Student: The target is a DUF2787 domain-containing protein from an unclassified Pseudoalteromonas.

Target sequence: MNIIKPTYLTVSDDLLAIIRKLVVDIIKPTDKCINLSFQDTDYSYEKGGFHPVFINLEKTEDNWRLITFTDCHAINHEGELRQEIDLNFKTGEVYLLGCGLLKNDAAQSLCELAITNFTTYFEMDVYIITVDAN

Starting minibinder: MSKERVKELIEMLKNPENKKEVVKELLEMGPDERKELAIEILIEVAEEMGDDEMVDEIRDIAKKYSWEELLYKALVYLEEGKEN

Predicted starting complex, target first:
């Protein structure tokens, strides 16, 4: 499986290695989209915990590309989710709740921290992971 | 935590190689201490930027943000301050 490094936001090799490990034995030649979810079953509005993360990839030709990385938080006791940070790898724009869309150095710095948090939590084995390829 | 250490953590957050060490340090703390440190970091950044309105408001708004969100906001201030 080949994942093209994003052009507009620099991502760590750790992130790419995690994605490849999770999907390489699951994807079929006809698949065009991958949706990954990372969820801490102990996370809730009341108790806190590790926020759910969602990652999307799309295939162009024989190459996979990161499309989005989204971190959400619960907004109520019923578990309704709202985006906290969203990395758009097609545009290089980074959304942060309360600040809106960010570009350039701020977007890159947020991308680095969000990915660092995620890979650190992944190494701590805190997530239940779902992979959907179609 | 000392003001000197908070300033060191702020400088580390600016460097991609050091961000992981900052995250690890915070995760080793208890939840209340972790959030309080994130608040201290944001206050120090707001003070360095001269944003007195934000300094006054931080403790009220911090109730609804995670420690991660507080660090994200601190980074936005740091990067936008450098652009100006």
């Amino acid at each position: 499986m080949n994942i093209i490094k994003p052009t507009y936001l620099t991502v760590s090799d750790d992130l790419l290695a995690i994605i490849r490990k999770l999907v390489v034995d699951i994807i079929k030649p006809t698949d065009k989209c991958i949706n990954l979810s990372f969820q801490d079953t102990d996370y809730s509005y009341e108790k806190g915990g590790f926020h759910p993360v969602f990652i999307n990839l799309e295939k162009t030709e024989d190459n996979w590309r990161l499309i989005t990385f989204t971190d959400c938080h619960a907004i109520n006791h019923e578990g309704e989710l709202r985006q906290e940070i969203d990395l758009n790898f097609k545009t290089g724009e980074v959304y942060l709740l309360g600040c809106g869309l960010l570009k350039n150095d701020a977007a890159q710095s947020l991308c680095e921290l969000a990915i660092t948090n995620f890979t650190t939590y992944f190494e701590m084995d805190v997530y239940i992971i779902t992979v959907d390829a179609n | 935590m000392s003001k000197e250490r908070v300033k060191e953590l702020i400088e580390m957050l600016k460097n991609p190689e050091n961000k992981k060490e900052v995250v690890k340090e915070l995760l080793e703390m208890g939840p209340d201490e972790r959030k309080e440190l994130a608040i201290e970091i944001l206050i120090e950044v707001a003070e360095e930027m001269g944003d007195d309105e934000m300094v006054d408001e931080i403790r009220d708004i911090a109730k609804k943000y995670s420690w991660e969100e507080l660090l994200y906001k601190a980074l936005v201030y740091l990067e936008e301050g450098k652009e100006n």

Tutor: Every structure and mutation effect here is inferred from computation, not measured.

Student: What do the binder mutations K19->V, E69->D and L75->P do?

Tutor: Predicted affinity decreases sharply, and no reliable complex emerges. In the parent sequence, K19 forms a salt bridge with target E112, E69 lies against target E84, and L75 touches target S109, L110 and L113. Proline may disrupt the binder's helix 5, though this round cannot isolate it.

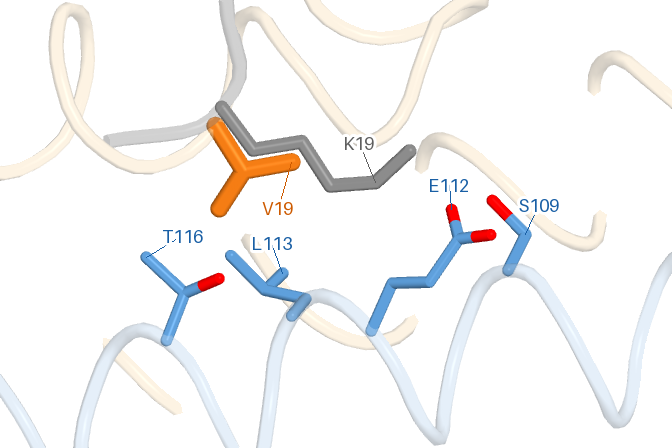
K19->V is overlaid on the parent pose near target E112 and L113, with the old side chain gray, the new orange and target residues blue. Throughout, dashed lines are the polar contacts of just the one model drawn; the text follows the consensus of the predictions, so the two can differ.

Student: What about Y72->E, L75->R and E79->D?

Tutor: They come out far behind the starting sequence in the prediction, with no dependable pose. Binder Y72 and L75 cover a hydrophobic patch around target L110 and L113, where burying charges is probably costly. E79's hydrogen bond to target S109 is also at risk.

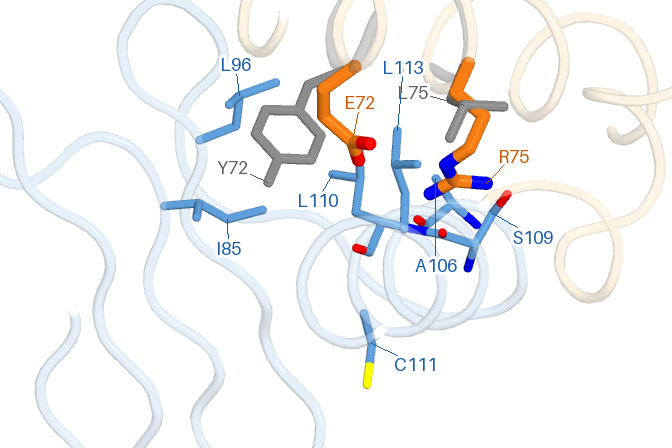
Y72->E and L75->R are overlaid on the parent pose near target L96, L110 and L113.

Student: And E69->Y alone?

Tutor: The predicted effect is positive. Glutamate puts a negative charge beside target E84. Tyrosine removes that likely repulsion, adds packing against target L96 and L97, and hydrogen-bonds to the L97 backbone. Binder Y65 also gains contact with that leucine. This becomes the parent sequence.

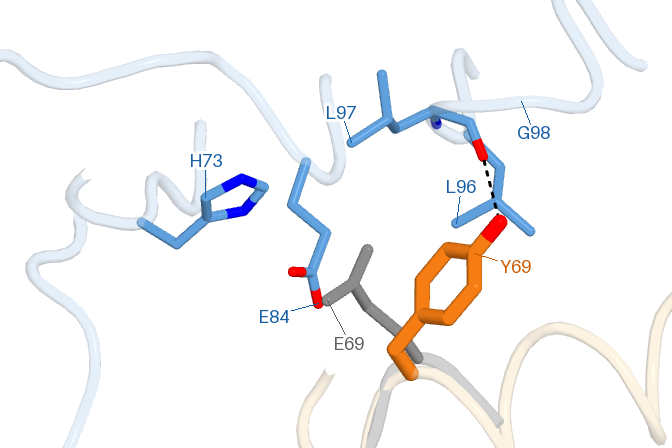
E69->Y is shown with target E84, L96 and L97.

Student: How do K19->T, L75->V and E79->A fare?

Tutor: They outperform the parent sequence in silico and are carried forward. T19 gives up the salt bridge to target E112 but still touches it and reaches target T116. V75 adds contact with target L110. A79 loses the hydrogen bond to target S109 but removes a like charge beside target D105. Any of these could contribute.

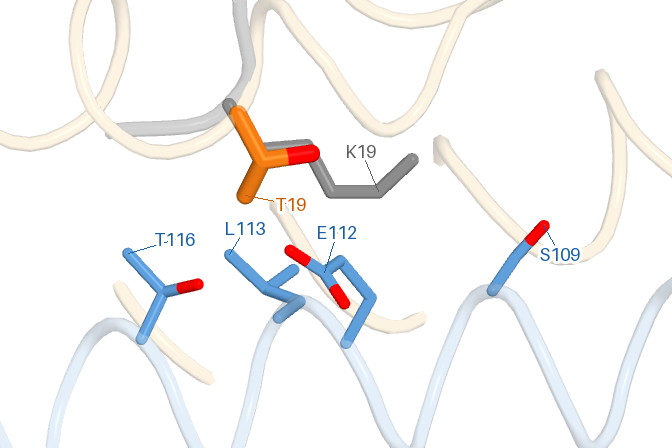
K19->T is shown with target E112, L113 and T116.

Student: What happens with V76->D?

Tutor: It is predicted to be severely damaging, and the binder cannot be placed reliably. Valine rests against target L102 and L110. Aspartate there would probably have to shed water with no polar partner to compensate.

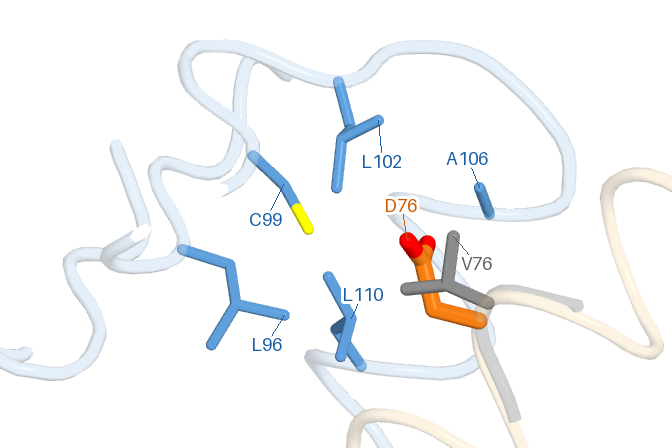
V76->D is overlaid on the parent pose near target L102 and L110.

Student: And Y69->D?

Tutor: Predicted affinity decreases greatly. Aspartate makes a backbone hydrogen bond with target E84 but returns a negative charge to its vicinity. Packing against target L96 and L97 disappears, along with the hydrogen bond to L97. Both acids tried here trail tyrosine, suggesting that this site favors an uncharged ring.

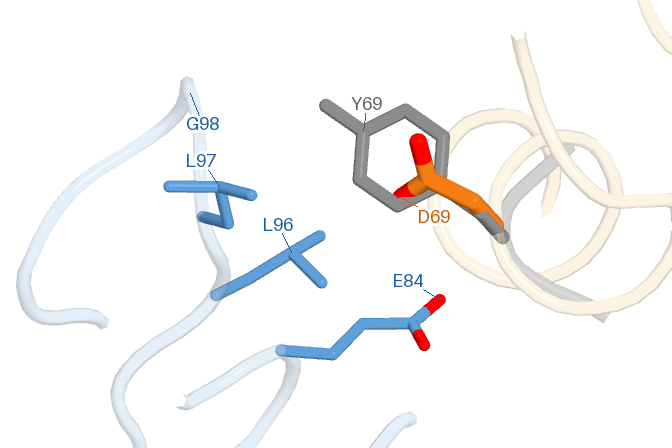
Y69->D is shown with target E84, L96 and L97.

Student: What of Y65->D, Y69->R and V75->S?

Tutor: The trio underperforms badly in silico. R69 forms a salt bridge with target E84 but loses target L96 and L97. D65 leaves target H73 and L97, and S75 only grazes the surface valine covers. Charge pairing apparently cannot offset so much lost packing.

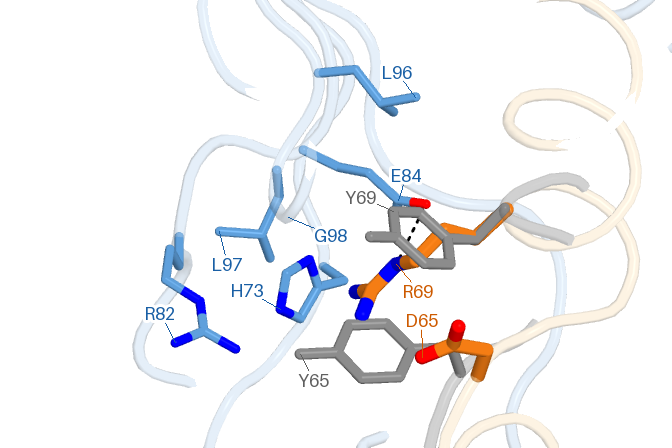
Y69->R and Y65->D are shown with target H73, E84 and L97.

Student: What does K24->R do?

Tutor: Predicted affinity is about unchanged. Lysine has no stable partner on the target, whereas arginine forms a salt bridge with target E123. Competition from water may make that pair worth little. The parent sequence keeps K24.

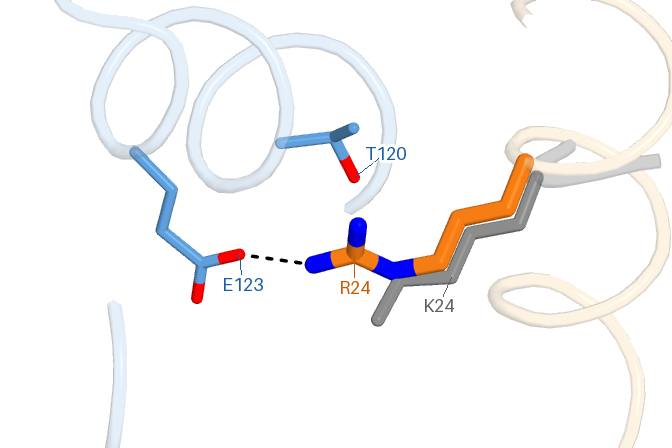
K24->R is shown with target T120 and E123.

Student: How about T19->L, Y65->N and V76->I?

Tutor: The predicted effect is strongly negative, with no trustworthy pose. T19 sits against target E112, L113 and T116, Y65 against target H73 and L97, and V76 against target L102 and L110. Larger residues at 19 and 76 might crowd the interface, but the cause is unresolved.

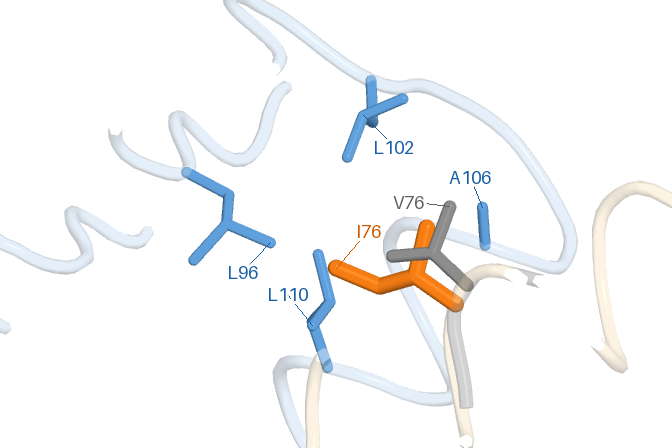
V76->I is overlaid on the parent pose near target L102 and L110.

Student: And Y72->N?

Tutor: It is predicted to be tolerated, about level with the parent sequence, which keeps Y72. Asparagine still touches target L96 and L110 but loses target I85, L113 and A114. The contacts do not explain why this costs so little.

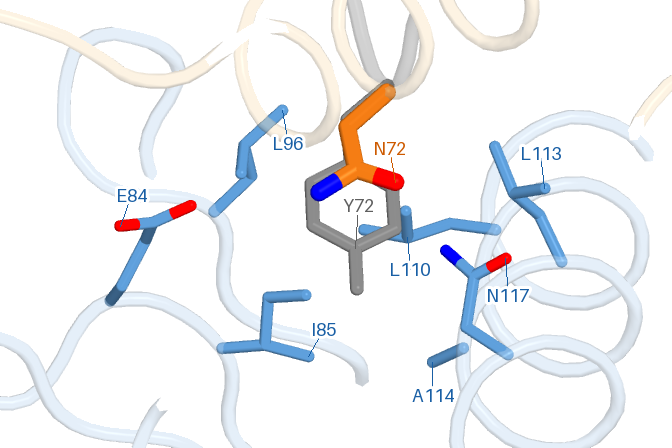
Y72->N is shown with target I85, L96, L110 and L113.

Student: What follows from K20->M, V23->A and L71->G?

Tutor: They come out far behind in the prediction, leaving the binder's placement uncertain. Methionine cannot keep K20's salt bridge to target D14, while the other mutations trim side chains that meet target T116 and L113. Glycine may also loosen the binder's helix 5.

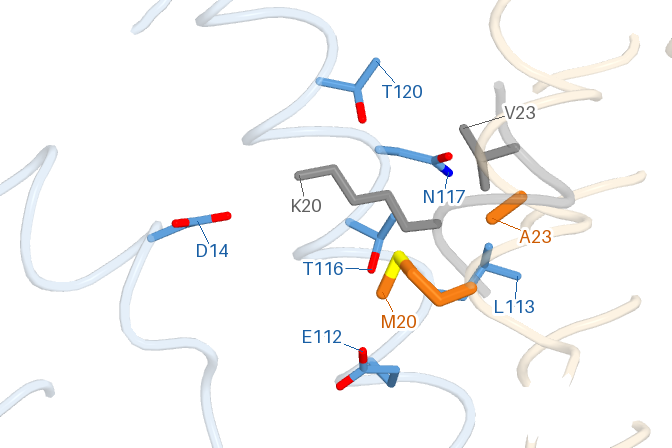
K20->M and V23->A are overlaid on the parent pose near target D14 and T116.

Student: And from T19->S, V23->Q and V76->S?

Tutor: Predicted affinity decreases steeply, and no credible complex forms. In the parent sequence, T19 and V23 meet target T116, and V76 meets target L102 and L110. All three replacements are more polar, which plausibly weakens packing by both binder helices.

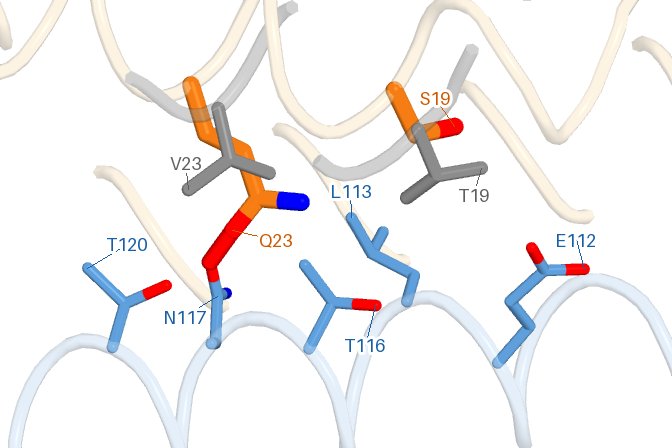
V23->Q and T19->S are shown with target E112, L113 and T116.

Student: What about W67->K?

Tutor: It is predicted to be highly damaging, with no reliable pose. Tryptophan only brushes target N117 and Y121, so its contacts do not explain the loss. It may support the binder's own fold.

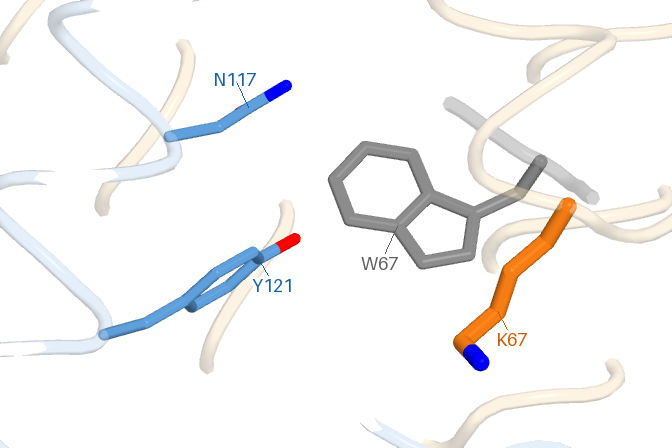
W67->K is overlaid on the parent pose near target N117 and Y121.

Student: How does V23->Y fare?

Tutor: It underperforms by a wide margin in silico. Tyrosine keeps valine's contact with target T116, reaches target L113 and hydrogen-bonds to target N117. However, binder P16, T19 and L27 lose contact with target E112, T116 and Y121, respectively. The bulky ring may displace its neighbors on helix 2.

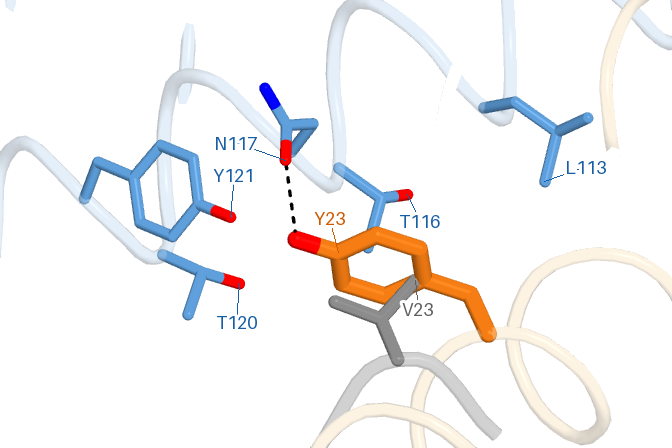
V23->Y is shown with target L113, T116 and N117.

Student: And K20->F?

Tutor: The predicted effect is strongly negative. Phenylalanine still touches target T116 but loses the salt bridge to target D14, and binder T19, V75 and A79 also lose some packing. Unlike the charge pair at binder position 24, this one may help seat the helix.

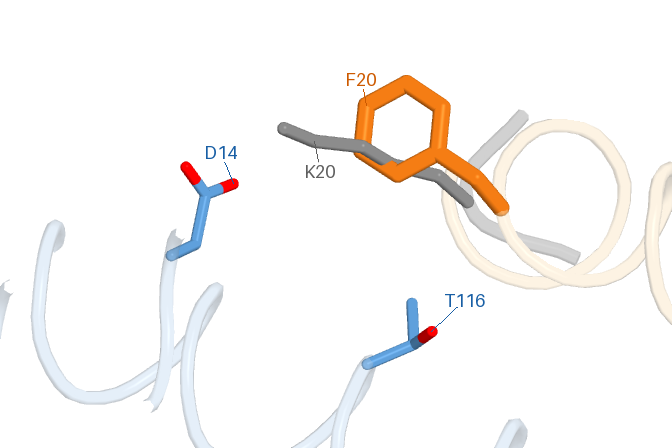
K20->F is shown with target D14 and T116.

Student: What do P16->N, L37->I and Y65->R do?

Tutor: Together they are predicted to be advantageous, and they enter the parent sequence. N16 keeps proline's contact with target E112 and adds a hydrogen bond to target S109. Binder position 37 has no lasting target contact either way. R65 gives up target H73 and L97 and sits near the like charge of target R82. The hydrogen bond is a plausible source of the gain, but no variant isolates it.

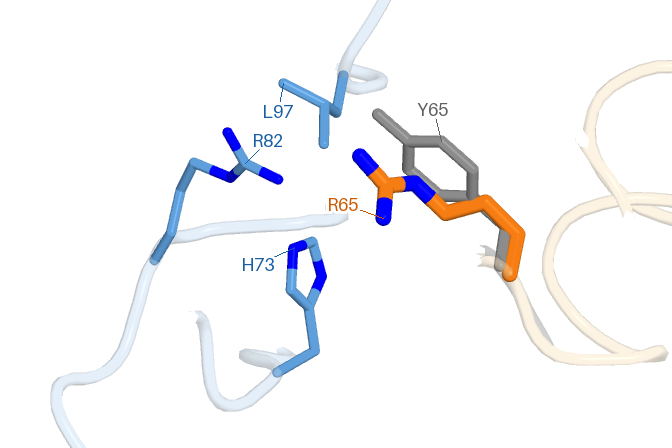
Y65->R is shown with target H73, R82 and L97.

Student: How about G30->S, L71->I and K73->L?

Tutor: They come out about level in the prediction and are not kept. I71 preserves leucine's contact with target L113. L73 only skims target L96 and C99, whereas lysine rests against C99. Neither residue at binder position 30 engages the target.

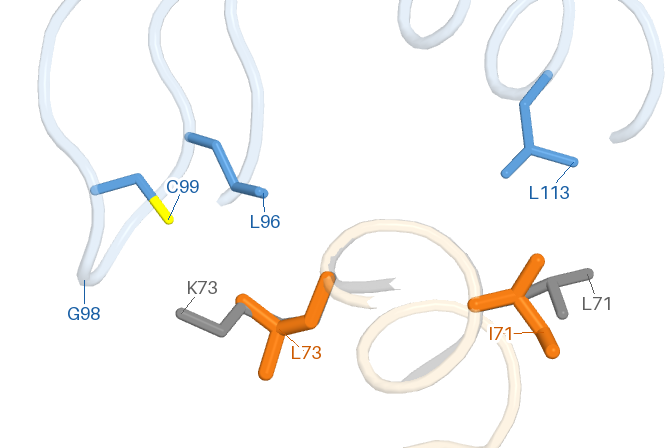
K73->L and L71->I are shown with target L96, C99 and L113.

Student: And K73->L with E48->Q and K82->R?

Tutor: The predicted effect is neutral, so the parent sequence stands. L73 again makes only glancing contact, Q48 has no steady target partner, and R82 gains a hydrogen bond to target S109. An added hydrogen bond evidently does not guarantee a net gain.

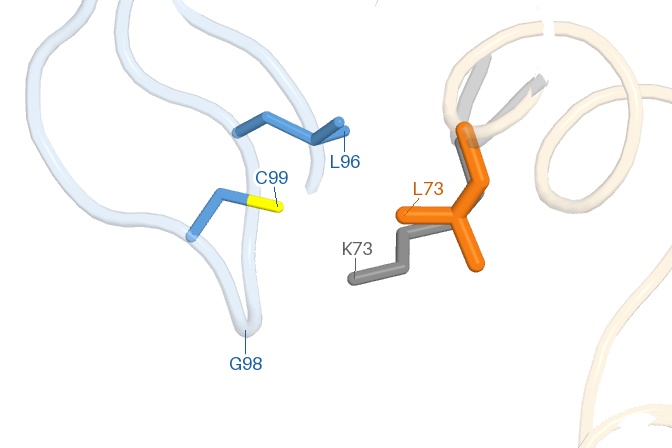
K73->L is shown with target L96, G98 and C99.

Student: What about K3->E, I58->V and D60->E?

Tutor: They are predicted to be tolerated, with no clear gain, and are not kept. None of these positions holds a target contact before or after, which probably explains the result.

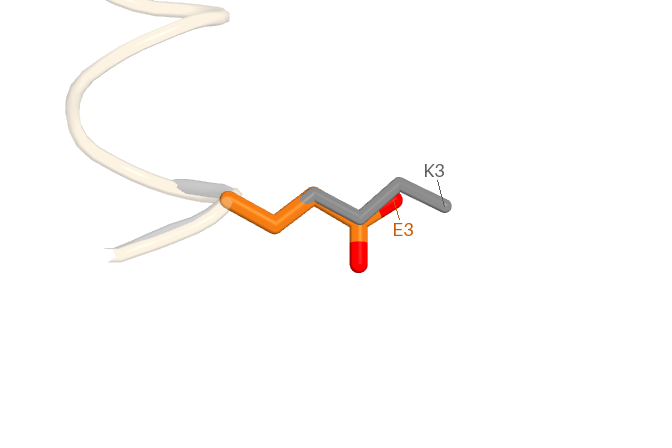
K3->E is shown with no target residue close enough to draw.

Student: Which design is best overall?

Tutor: The one carrying P16->N, K19->T, L37->I, Y65->R, E69->Y, L75->V and E79->A. It comes out far ahead of the start in the prediction, with a confidently modelled interface.

Its sequence is: MSKERVKELIEMLKNNENTKEVVKELLEMGPDERKEIAIEILIEVAEEMGDDEMVDEIRDIAKKRSWEYLLYKAVVYLAEGKEN

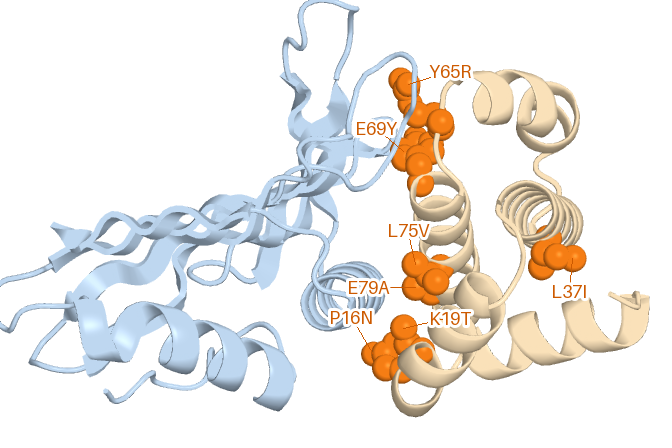
The final complex shows the target in pale blue, the binder in pale orange and the mutated side chains as orange spheres.

Student: So what does this target want from a binder?

Tutor: The predictions favor nonpolar packing from helix 5 across the target's leucines. The clearest gain is tyrosine at binder position 69, covering target L96 and L97 and hydrogen-bonding to the backbone. Valines suit binder positions 75 and 76, leucine or isoleucine suits 71, and alanine fits at 79. Y72 covers a broad patch, though asparagine is tolerated.

On helix 2, they favor lysine at 20, paired with target D14, and compact residues at 19 and 23, threonine and valine, against target T116. Asparagine at 16 fits beside target S109, though support for N16, T19, V75 and A79 comes from combined mutations.

They also favor keeping W67 and avoiding acids at binder positions 69 and 76 or aromatic rings at 20 and 23. Less directly, they argue against proline or glycine within helix 5, and against charges at 72 and 75.